Substitutions in a nanobody directed at a helix-turn-helix protein

The starting design was a 120-residue nanobody (VHH), modelled with all three of its complementarity-determining regions (CDRs) against a largely helical surface of a helix-turn-helix domain protein from Hyphomicrobiales. All structures and outcomes here were computed by prediction, and none was measured in an experiment.

Target sequence: MSTRTLQRKLADVDLAYSDLLDTVRFERSSSLLRDTDTKIIDVSFASGYSDPAHFSRAFRRISGVSPRQFREQSRLRKK

Starting nanobody sequence: QVKLQQSGGGLVQPGGSLRLSCAASESIPSLYIMGWYRQAPGNQRELVATINFLGITNYADSVKGRFTISRDNAKNTVYLQMNNLEPGDTAVYYCNLRVVRFIGADEDYWGQGTQVTVSS

Modelled complex:
Amino acid sequence: MSTRTLQRKLADVDLAYSDLLDTVRFERSSSLLRDTDTKIIDVSFASGYSDPAHFSRAFRRISGVSPRQFREQSRLRKK
Amino acid sequence: QVKLQQSGGGLVQPGGSLRLSCAASESIPSLYIMGWYRQAPGNQRELVATINFLGITNYADSVKGRFTISRDNAKNTVYLQMNNLEPGDTAVYYCNLRVVRFIGADEDYWGQGTQVTVSS
């Protein structure tokens, strides 16, 4: 196995772990937003952010809407 | 490494329609945004349409109501249906996959580009 091939395989595993972690973090934050009245700041801390503004930007980048918008929209559709 | 293979495009008269396809070489990570950007000679590349892993779409104002982005997750493919094409839609269209990270930097992958030409 060449060094380049090994490096590619290791990078692929790192991407798989990162994808799983990102999925779990997004699912946890979206669940808290949908199913509880947990304050946005506390959702951010539960998602691994020390900065609520950073959390809000990341959440919007990933989901297309702000955490507040996500909460409002999910409750109109489901509850 | 993900590779994006584009198909479709070509020459069409004003008012005509085209459908672009962009297939990923392997399963797309769960958190993603896919879509098209376009670039005409002498212009900056501009957003046309995106769709994320939740199915949420976003369109440039200039194409709203005329273009529709959709996806087929089983085929790892996104489509752009372009209707009522105008000469101003003439450009090279690039497929983009952005793998989004909850924490950390995003990763971008680009297709090879396909020419769309709208001329009478």

Numbering is sequential along each chain and follows no antibody scheme. The binder's CDR1 (P29, S30, L31) lay against target D19, D22 and I62, and its CDR2 (N52, F53, L54) against target F26, I62 and S63. CDR3 (V100 to I103, and D106) spanned target D22, R25, F26, Y49, F55, R61 and I62. Each design below carried one substitution in the binder and was compared with the current lead, initially the starting design.

I103H replaced a CDR3 isoleucine that packed against target R25 and Y49. The predicted affinity fell sharply, and the substitution was dropped. The complex could not be modelled with confidence, so no new contacts could be assigned. The polar imidazole may be a poor partner for a surface formed by a tyrosine ring and the aliphatic stem of an arginine.

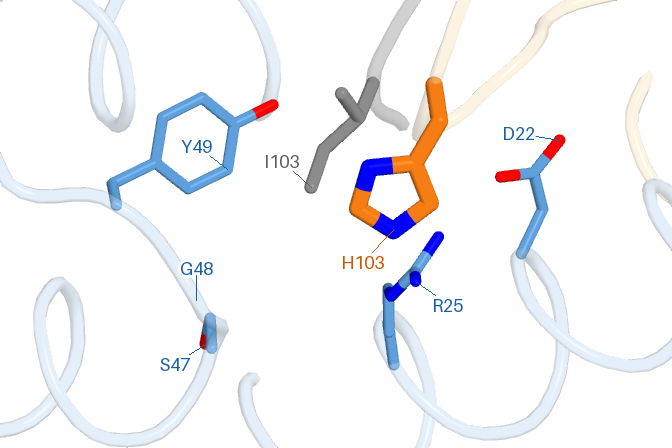
I103H laid onto the earlier pose near target R25 and Y49, with the old side chain gray, the new one orange and target residues blue. The close-ups each come from a single predicted structure, whose polar contacts are dashed; some don't hold up in repeat predictions, and the text doesn't count them.

I103F exchanged the same isoleucine, beside target R25 and Y49, for phenylalanine. Predicted binding improved, and this design became the current lead. F103 kept both contacts and also reached target G48, although binder F102 lost a backbone hydrogen bond to target D22 and binder D106 no longer packed on target R61. A flat, nonpolar ring probably covered this patch more fully than the branched chain had.

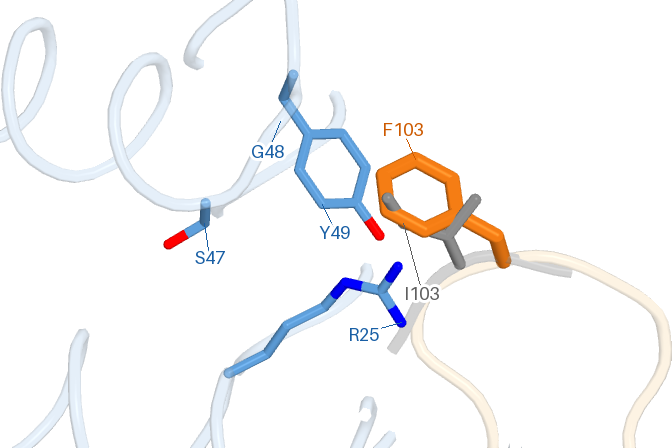
I103F with target R25, S47, G48 and Y49.

R101K altered a CDR3 arginine that formed a salt bridge with target D22 and a backbone hydrogen bond with target R61. The modelled binder appeared to bind less tightly, so arginine was retained. K101 kept the backbone bond but not the salt bridge, suggesting that in this setting the shorter lysine placed its charge less well.

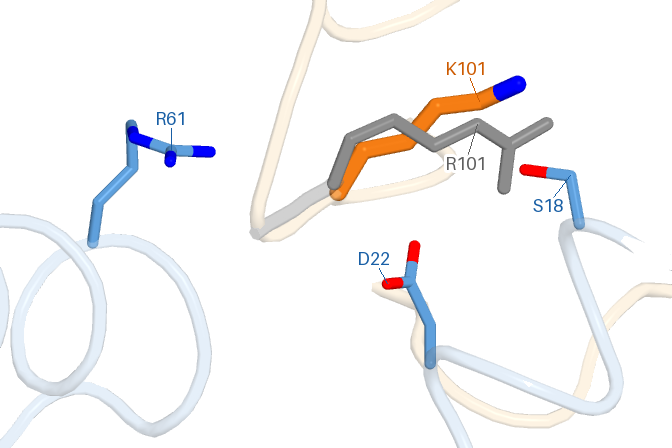
R101K with target S18, D22 and R61.

R101I put a branched hydrocarbon in place of that arginine, the partner of target D22 and R61. Relative to the current lead, it made the predicted interaction much weaker and was rejected. No reliable pose emerged. Isoleucine cannot pair with an aspartate, and it presumably left target D22 without a compensating charge.

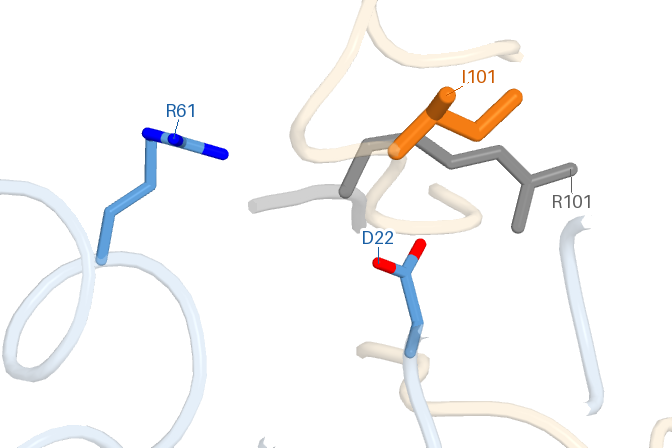
R101I laid onto the earlier pose, with target D22 and R61.

E107Y changed a CDR3 glutamate that only grazed target L15. Predicted binding rose, and the design became the current lead, now carrying I103F+E107Y. Y107 packed against target L15 and hydrogen-bonded to target D19. Binder R101 gained a hydrogen bond to target S18 and a salt bridge to D19, and binder L54 reached target F70, while CDR1 gave up some contact with target D19 and I62. The gain may reflect both the new contacts and the removal of a negative charge near the target's aspartates.

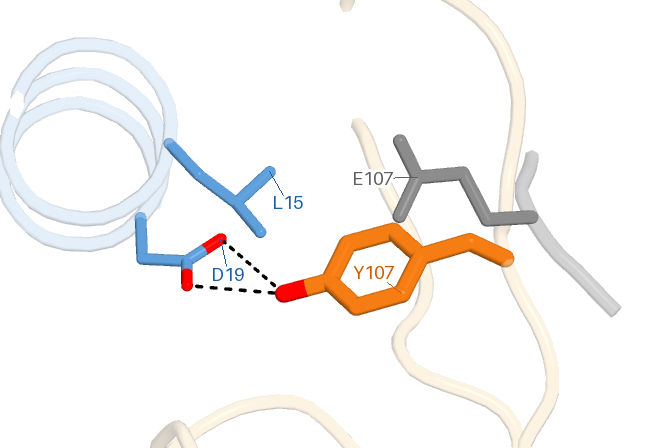
E107Y with target L15 and D19.

P29L replaced the CDR1 proline that rested on target D19. The predicted affinity stayed about where it was, and proline was kept. L29 made a backbone hydrogen bond to target T23, while binder S30 shifted its packing from target T23 to D19. The loop seems to have traded one set of contacts for another of similar worth.

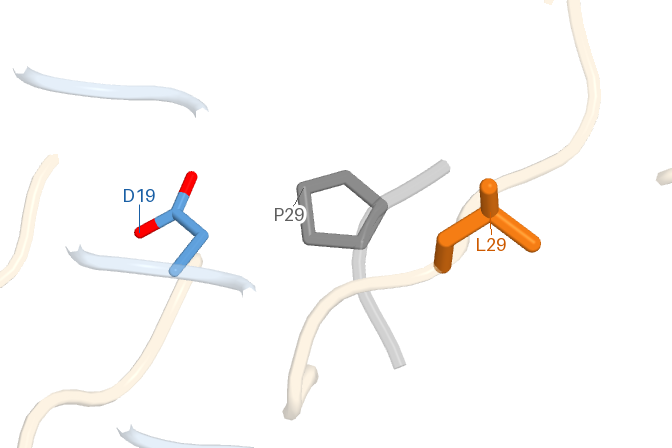
P29L with target D19.

Y107K removed the tyrosine that lay on target L15 and hydrogen-bonded to D19. Predicted binding held roughly level, and the current lead was unchanged. K107 made no persistent contact with the target, and binder R101 lost its salt bridge to target D19, but binder S30 gained hydrogen bonds to target D19 and T23. The tyrosine's contacts were thus dispensable here, perhaps because CDR1 compensated and lysine likewise avoided a negative charge.

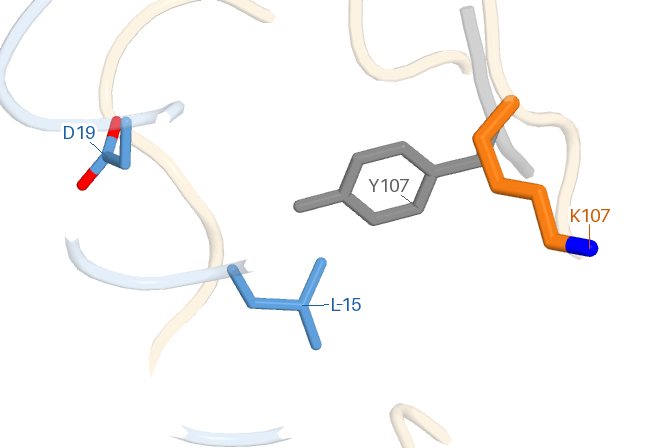
Y107K with target L15 and D19.

F53T shortened a CDR2 residue that packed against target F26, I62 and S63. In the prediction, the binder appeared to bind far less tightly, and the design was set aside. Its position on the target was uncertain. A small, polar threonine probably could not cover the hydrophobic surface that the phenyl ring had occupied.

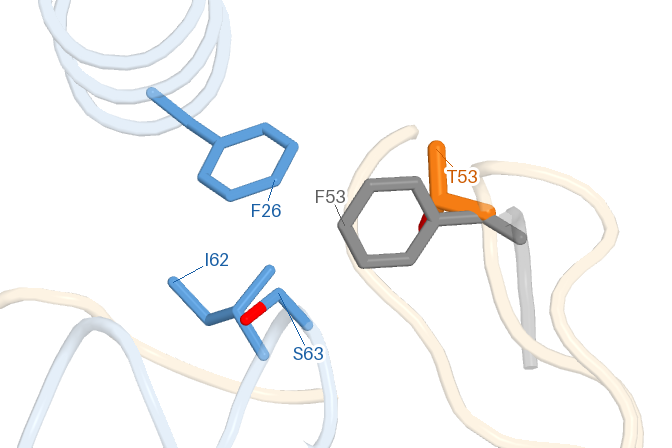
F53T with target F26, I62 and S63.

F103W enlarged the ring lying against target R25 and Y49. Compared with the current lead, the computed interaction was much weaker, so phenylalanine stayed. W103 still touched both residues, but neighboring binder F102 lost its backbone hydrogen bond to target Y49. The bulkier indole may have nudged the loop out of position.

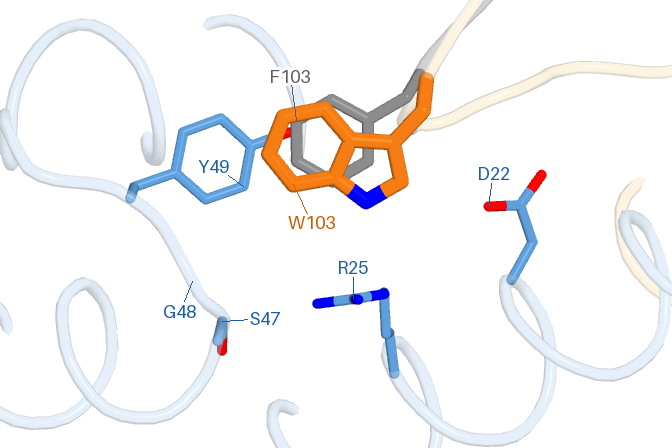
F103W with target D22, R25, S47, G48 and Y49.

L31K introduced a charge at a CDR1 leucine that packed on target D22 and F26. Predicted binding dropped steeply, and the substitution was discarded. Yet K31 formed a salt bridge with target D22, hydrogen-bonded to T23 and packed on F26 and I62. Meanwhile, binder F53 lost contact with target S63, and binder L54 with target F26. The cost of burying a polar group and disturbing CDR2 plausibly outweighed the added bonds.

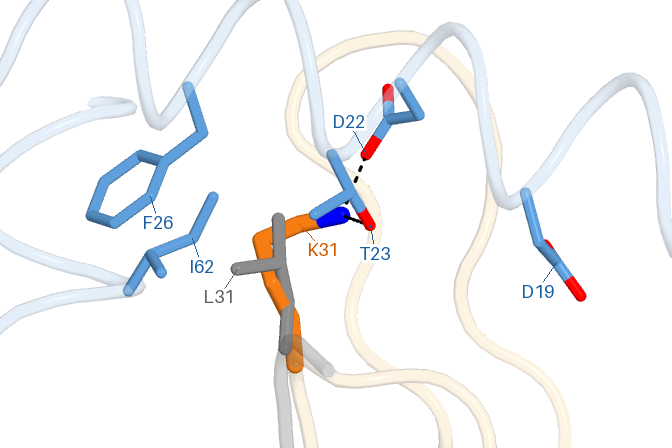
L31K with target D19, D22, T23, F26 and I62.

F102K replaced a CDR3 phenylalanine that packed among target D22, R25, F26, Y49 and I62, with backbone hydrogen bonds to D22 and Y49. The predicted affinity fell greatly, and the design was not carried forward. No dependable model of the complex was obtained. Lysine would probably fill this site poorly while bringing a positive charge close to target R25.

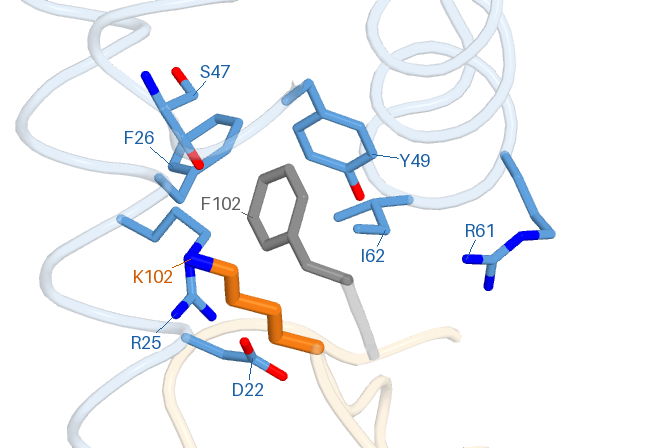
F102K laid onto the earlier pose, with target D22, R25, F26, Y49 and I62.

D106Y changed the CDR3 aspartate that formed a salt bridge with target R61. Predicted binding worsened markedly, and aspartate was kept. The pose was too uncertain for its contacts to be read. Tyrosine is bulkier and uncharged, so loss of the ion pair was a likely contributor.

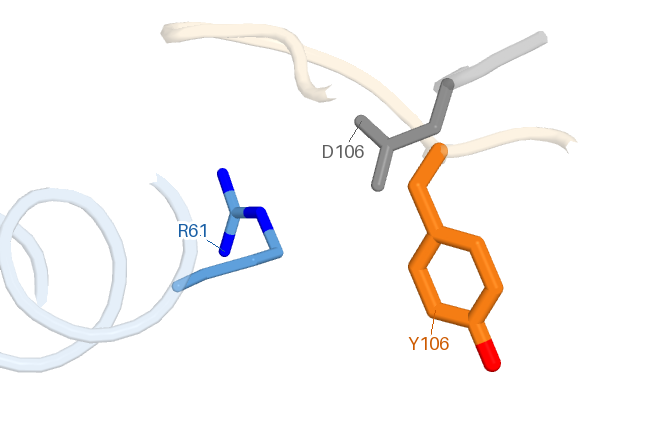
D106Y with target R61.

L54R placed arginine at a CDR2 leucine in contact with target F26, S63 and F70. The binder was predicted to bind much less tightly, and leucine remained. The variant had no well-defined placement on the target. A long, charged side chain was presumably ill suited to a patch built largely from phenylalanine rings.

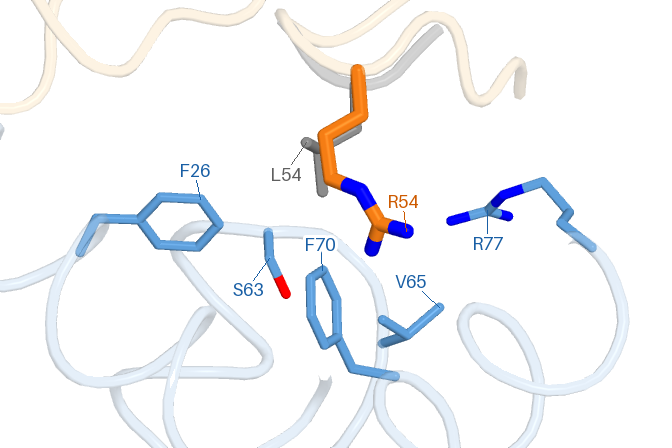
L54R laid onto the earlier pose, with target F26, S63, V65 and F70.

D106W substituted tryptophan for the aspartate paired with target R61. Relative to the current lead, it made the predicted interaction weaker and was not adopted. W106 packed against target R61 in place of the salt bridge. Binder R101 lost its bonds to target S18, D22 and R61, though it gained one to the backbone of target L15. Packing on the arginine apparently did not make up for the lost charge pairing, as the tyrosine result also suggested.

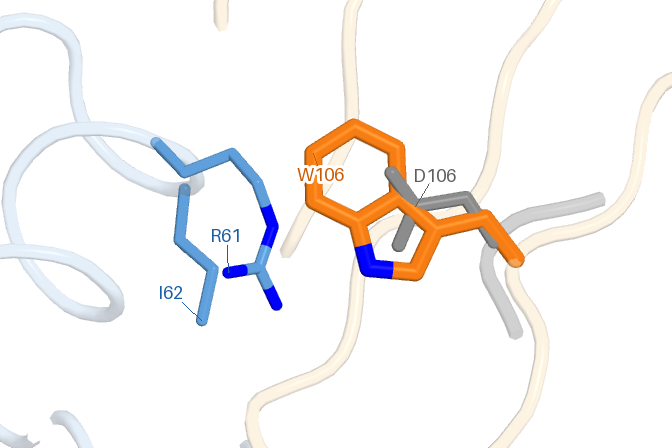
D106W with target R61 and I62.

R101K was tried again, now with Y107 present and with the arginine engaging target S18, D19, D22 and R61. Predicted binding rose, and the design became the current lead, carrying R101K+I103F+E107Y. K101 preserved the salt bridges to target D19 and D22 and the bonds to S18 and R61, and added a hydrogen bond to the backbone of S18. The two lysine designs differed only at position 107, so the tyrosine probably helped to seat the loop where a compact ammonium group could reach all these partners.

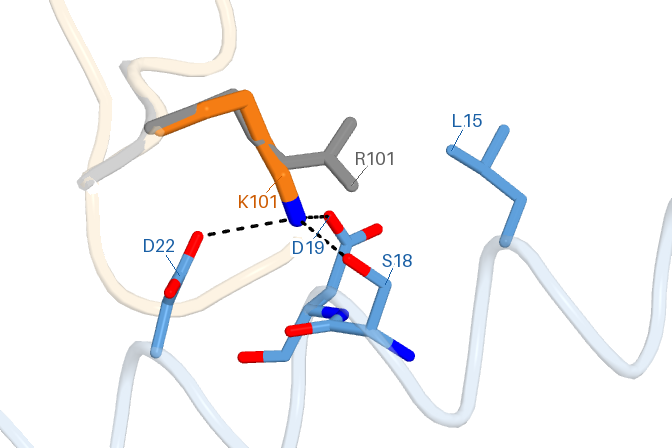
R101K with target L15, S18, D19 and D22.

L31T shortened the leucine that now packed against target D22, T23 and F26. The predicted affinity fell substantially, and leucine was retained. T31 touched target F26 and I62 but no longer packed on D22 or T23, and binder L54 lost target F70. Together with L31K, this suggested that the site favors a nonpolar side chain of about leucine's size.

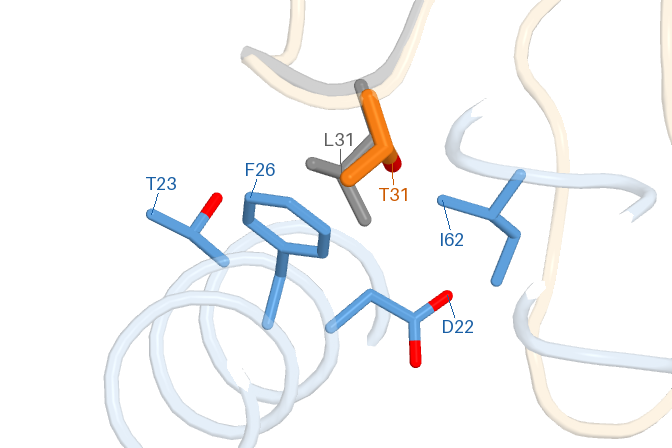
L31T with target D22, T23, F26 and I62.

Y107W replaced the tyrosine that packed on target L15 and D19 and hydrogen-bonded to D19. Computed binding worsened greatly, and tyrosine stayed. W107 touched only target L15, and binder K101 lost its salt bridge to target D19. Since Y107K had shed similar contacts at no evident cost, these losses alone did not explain the result. The indole may have been too bulky, or K101 may have depended on the tyrosine more than R101 had.

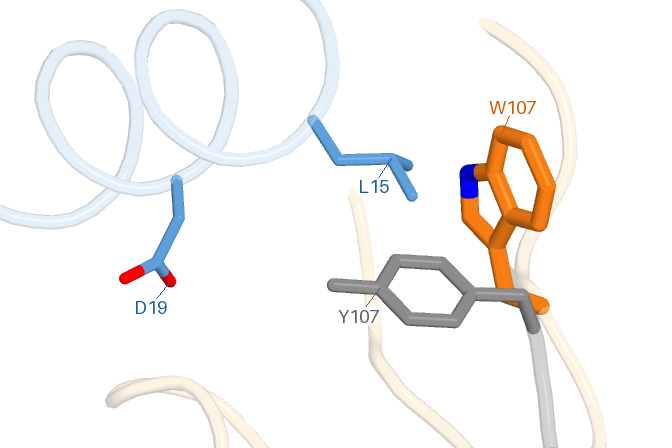
Y107W with target L15 and D19.

F103Y added a hydroxyl to the ring packed against target R25 and Y49. The modelled binder appeared to bind far less tightly, and the substitution was rejected. Y103 kept contact with target R25 but lost Y49. Alongside the histidine and tryptophan results, this pointed to a site with little tolerance for polar groups or for bulk beyond a phenyl ring.

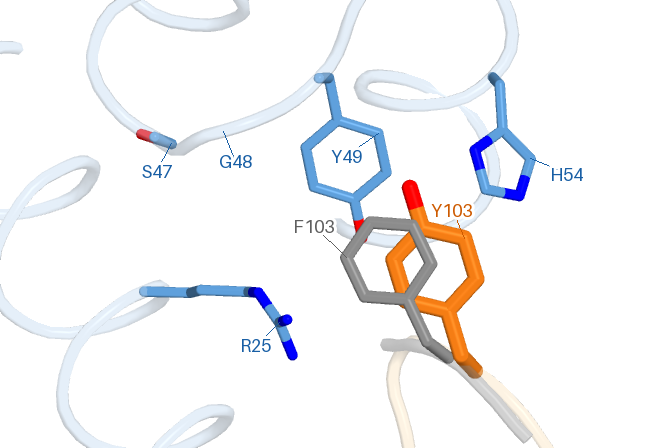
F103Y with target R25, S47, G48, Y49 and H54.

F102L put leucine in place of the ring surrounded by target D22, R25, F26, Y49 and I62. Against the current lead, the predicted interaction was much weaker, and phenylalanine was kept. No convincing binding mode was found. As both leucine and lysine fared badly, the site probably called for the size and flat shape of the ring as well as its hydrophobicity.

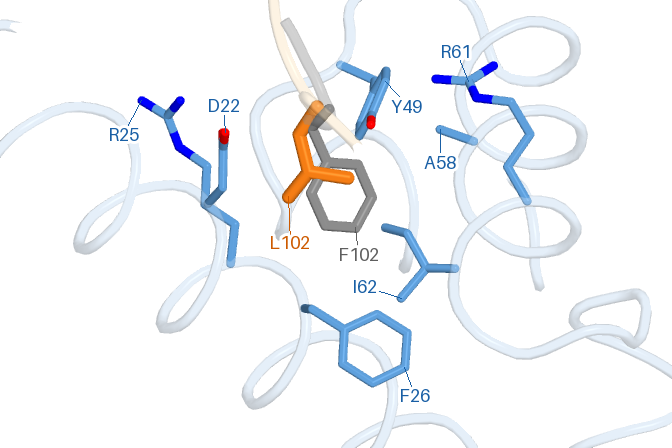
F102L laid onto the earlier pose, with target D22, R25, F26, Y49 and I62.

The best design overall was R101K+I103F+E107Y, with all its substitutions in CDR3. It was predicted to bind far better than the starting design, although its modelled interface was only moderately confident.

Final nanobody sequence: QVKLQQSGGGLVQPGGSLRLSCAASESIPSLYIMGWYRQAPGNQRELVATINFLGITNYADSVKGRFTISRDNAKNTVYLQMNNLEPGDTAVYYCNLRVVKFFGADYDYWGQGTQVTVSS

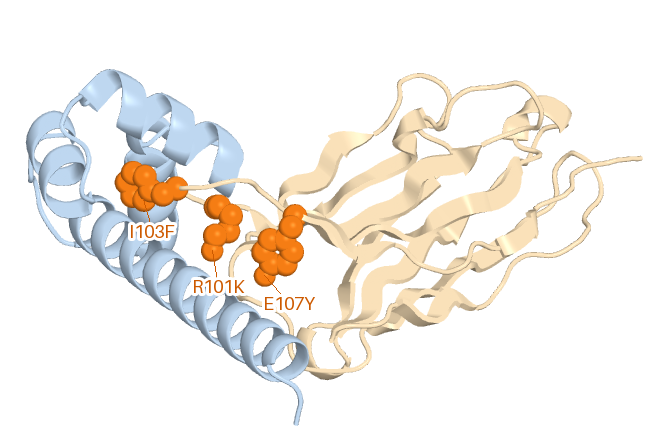
The final complex, with the target pale blue, the binder pale orange and side chains that differ from the start as orange spheres.

For this target, the predictions favored a hydrophobic center bordered by matched charges. In the center, binder F102 supplied an aromatic ring among target R25, F26, Y49 and I62, while binder L31, F53 and L54 provided nonpolar packing around target F26. At binder position 103, beside target R25 and Y49, phenylalanine was the best residue tried.

At the border, the predictions favored an acid at binder position 106 for target R61 and a base at 101 for target D19 and D22. Lysine was preferred at 101 once Y107 lay against target L15 and D19, whereas arginine was preferred alongside E107. Binder position 29 tolerated leucine as well as proline. The changes to avoid were charged or smaller side chains in the hydrophobic center, loss of charge at 101 or 106, histidine, tyrosine or tryptophan at 103, and tryptophan at 107.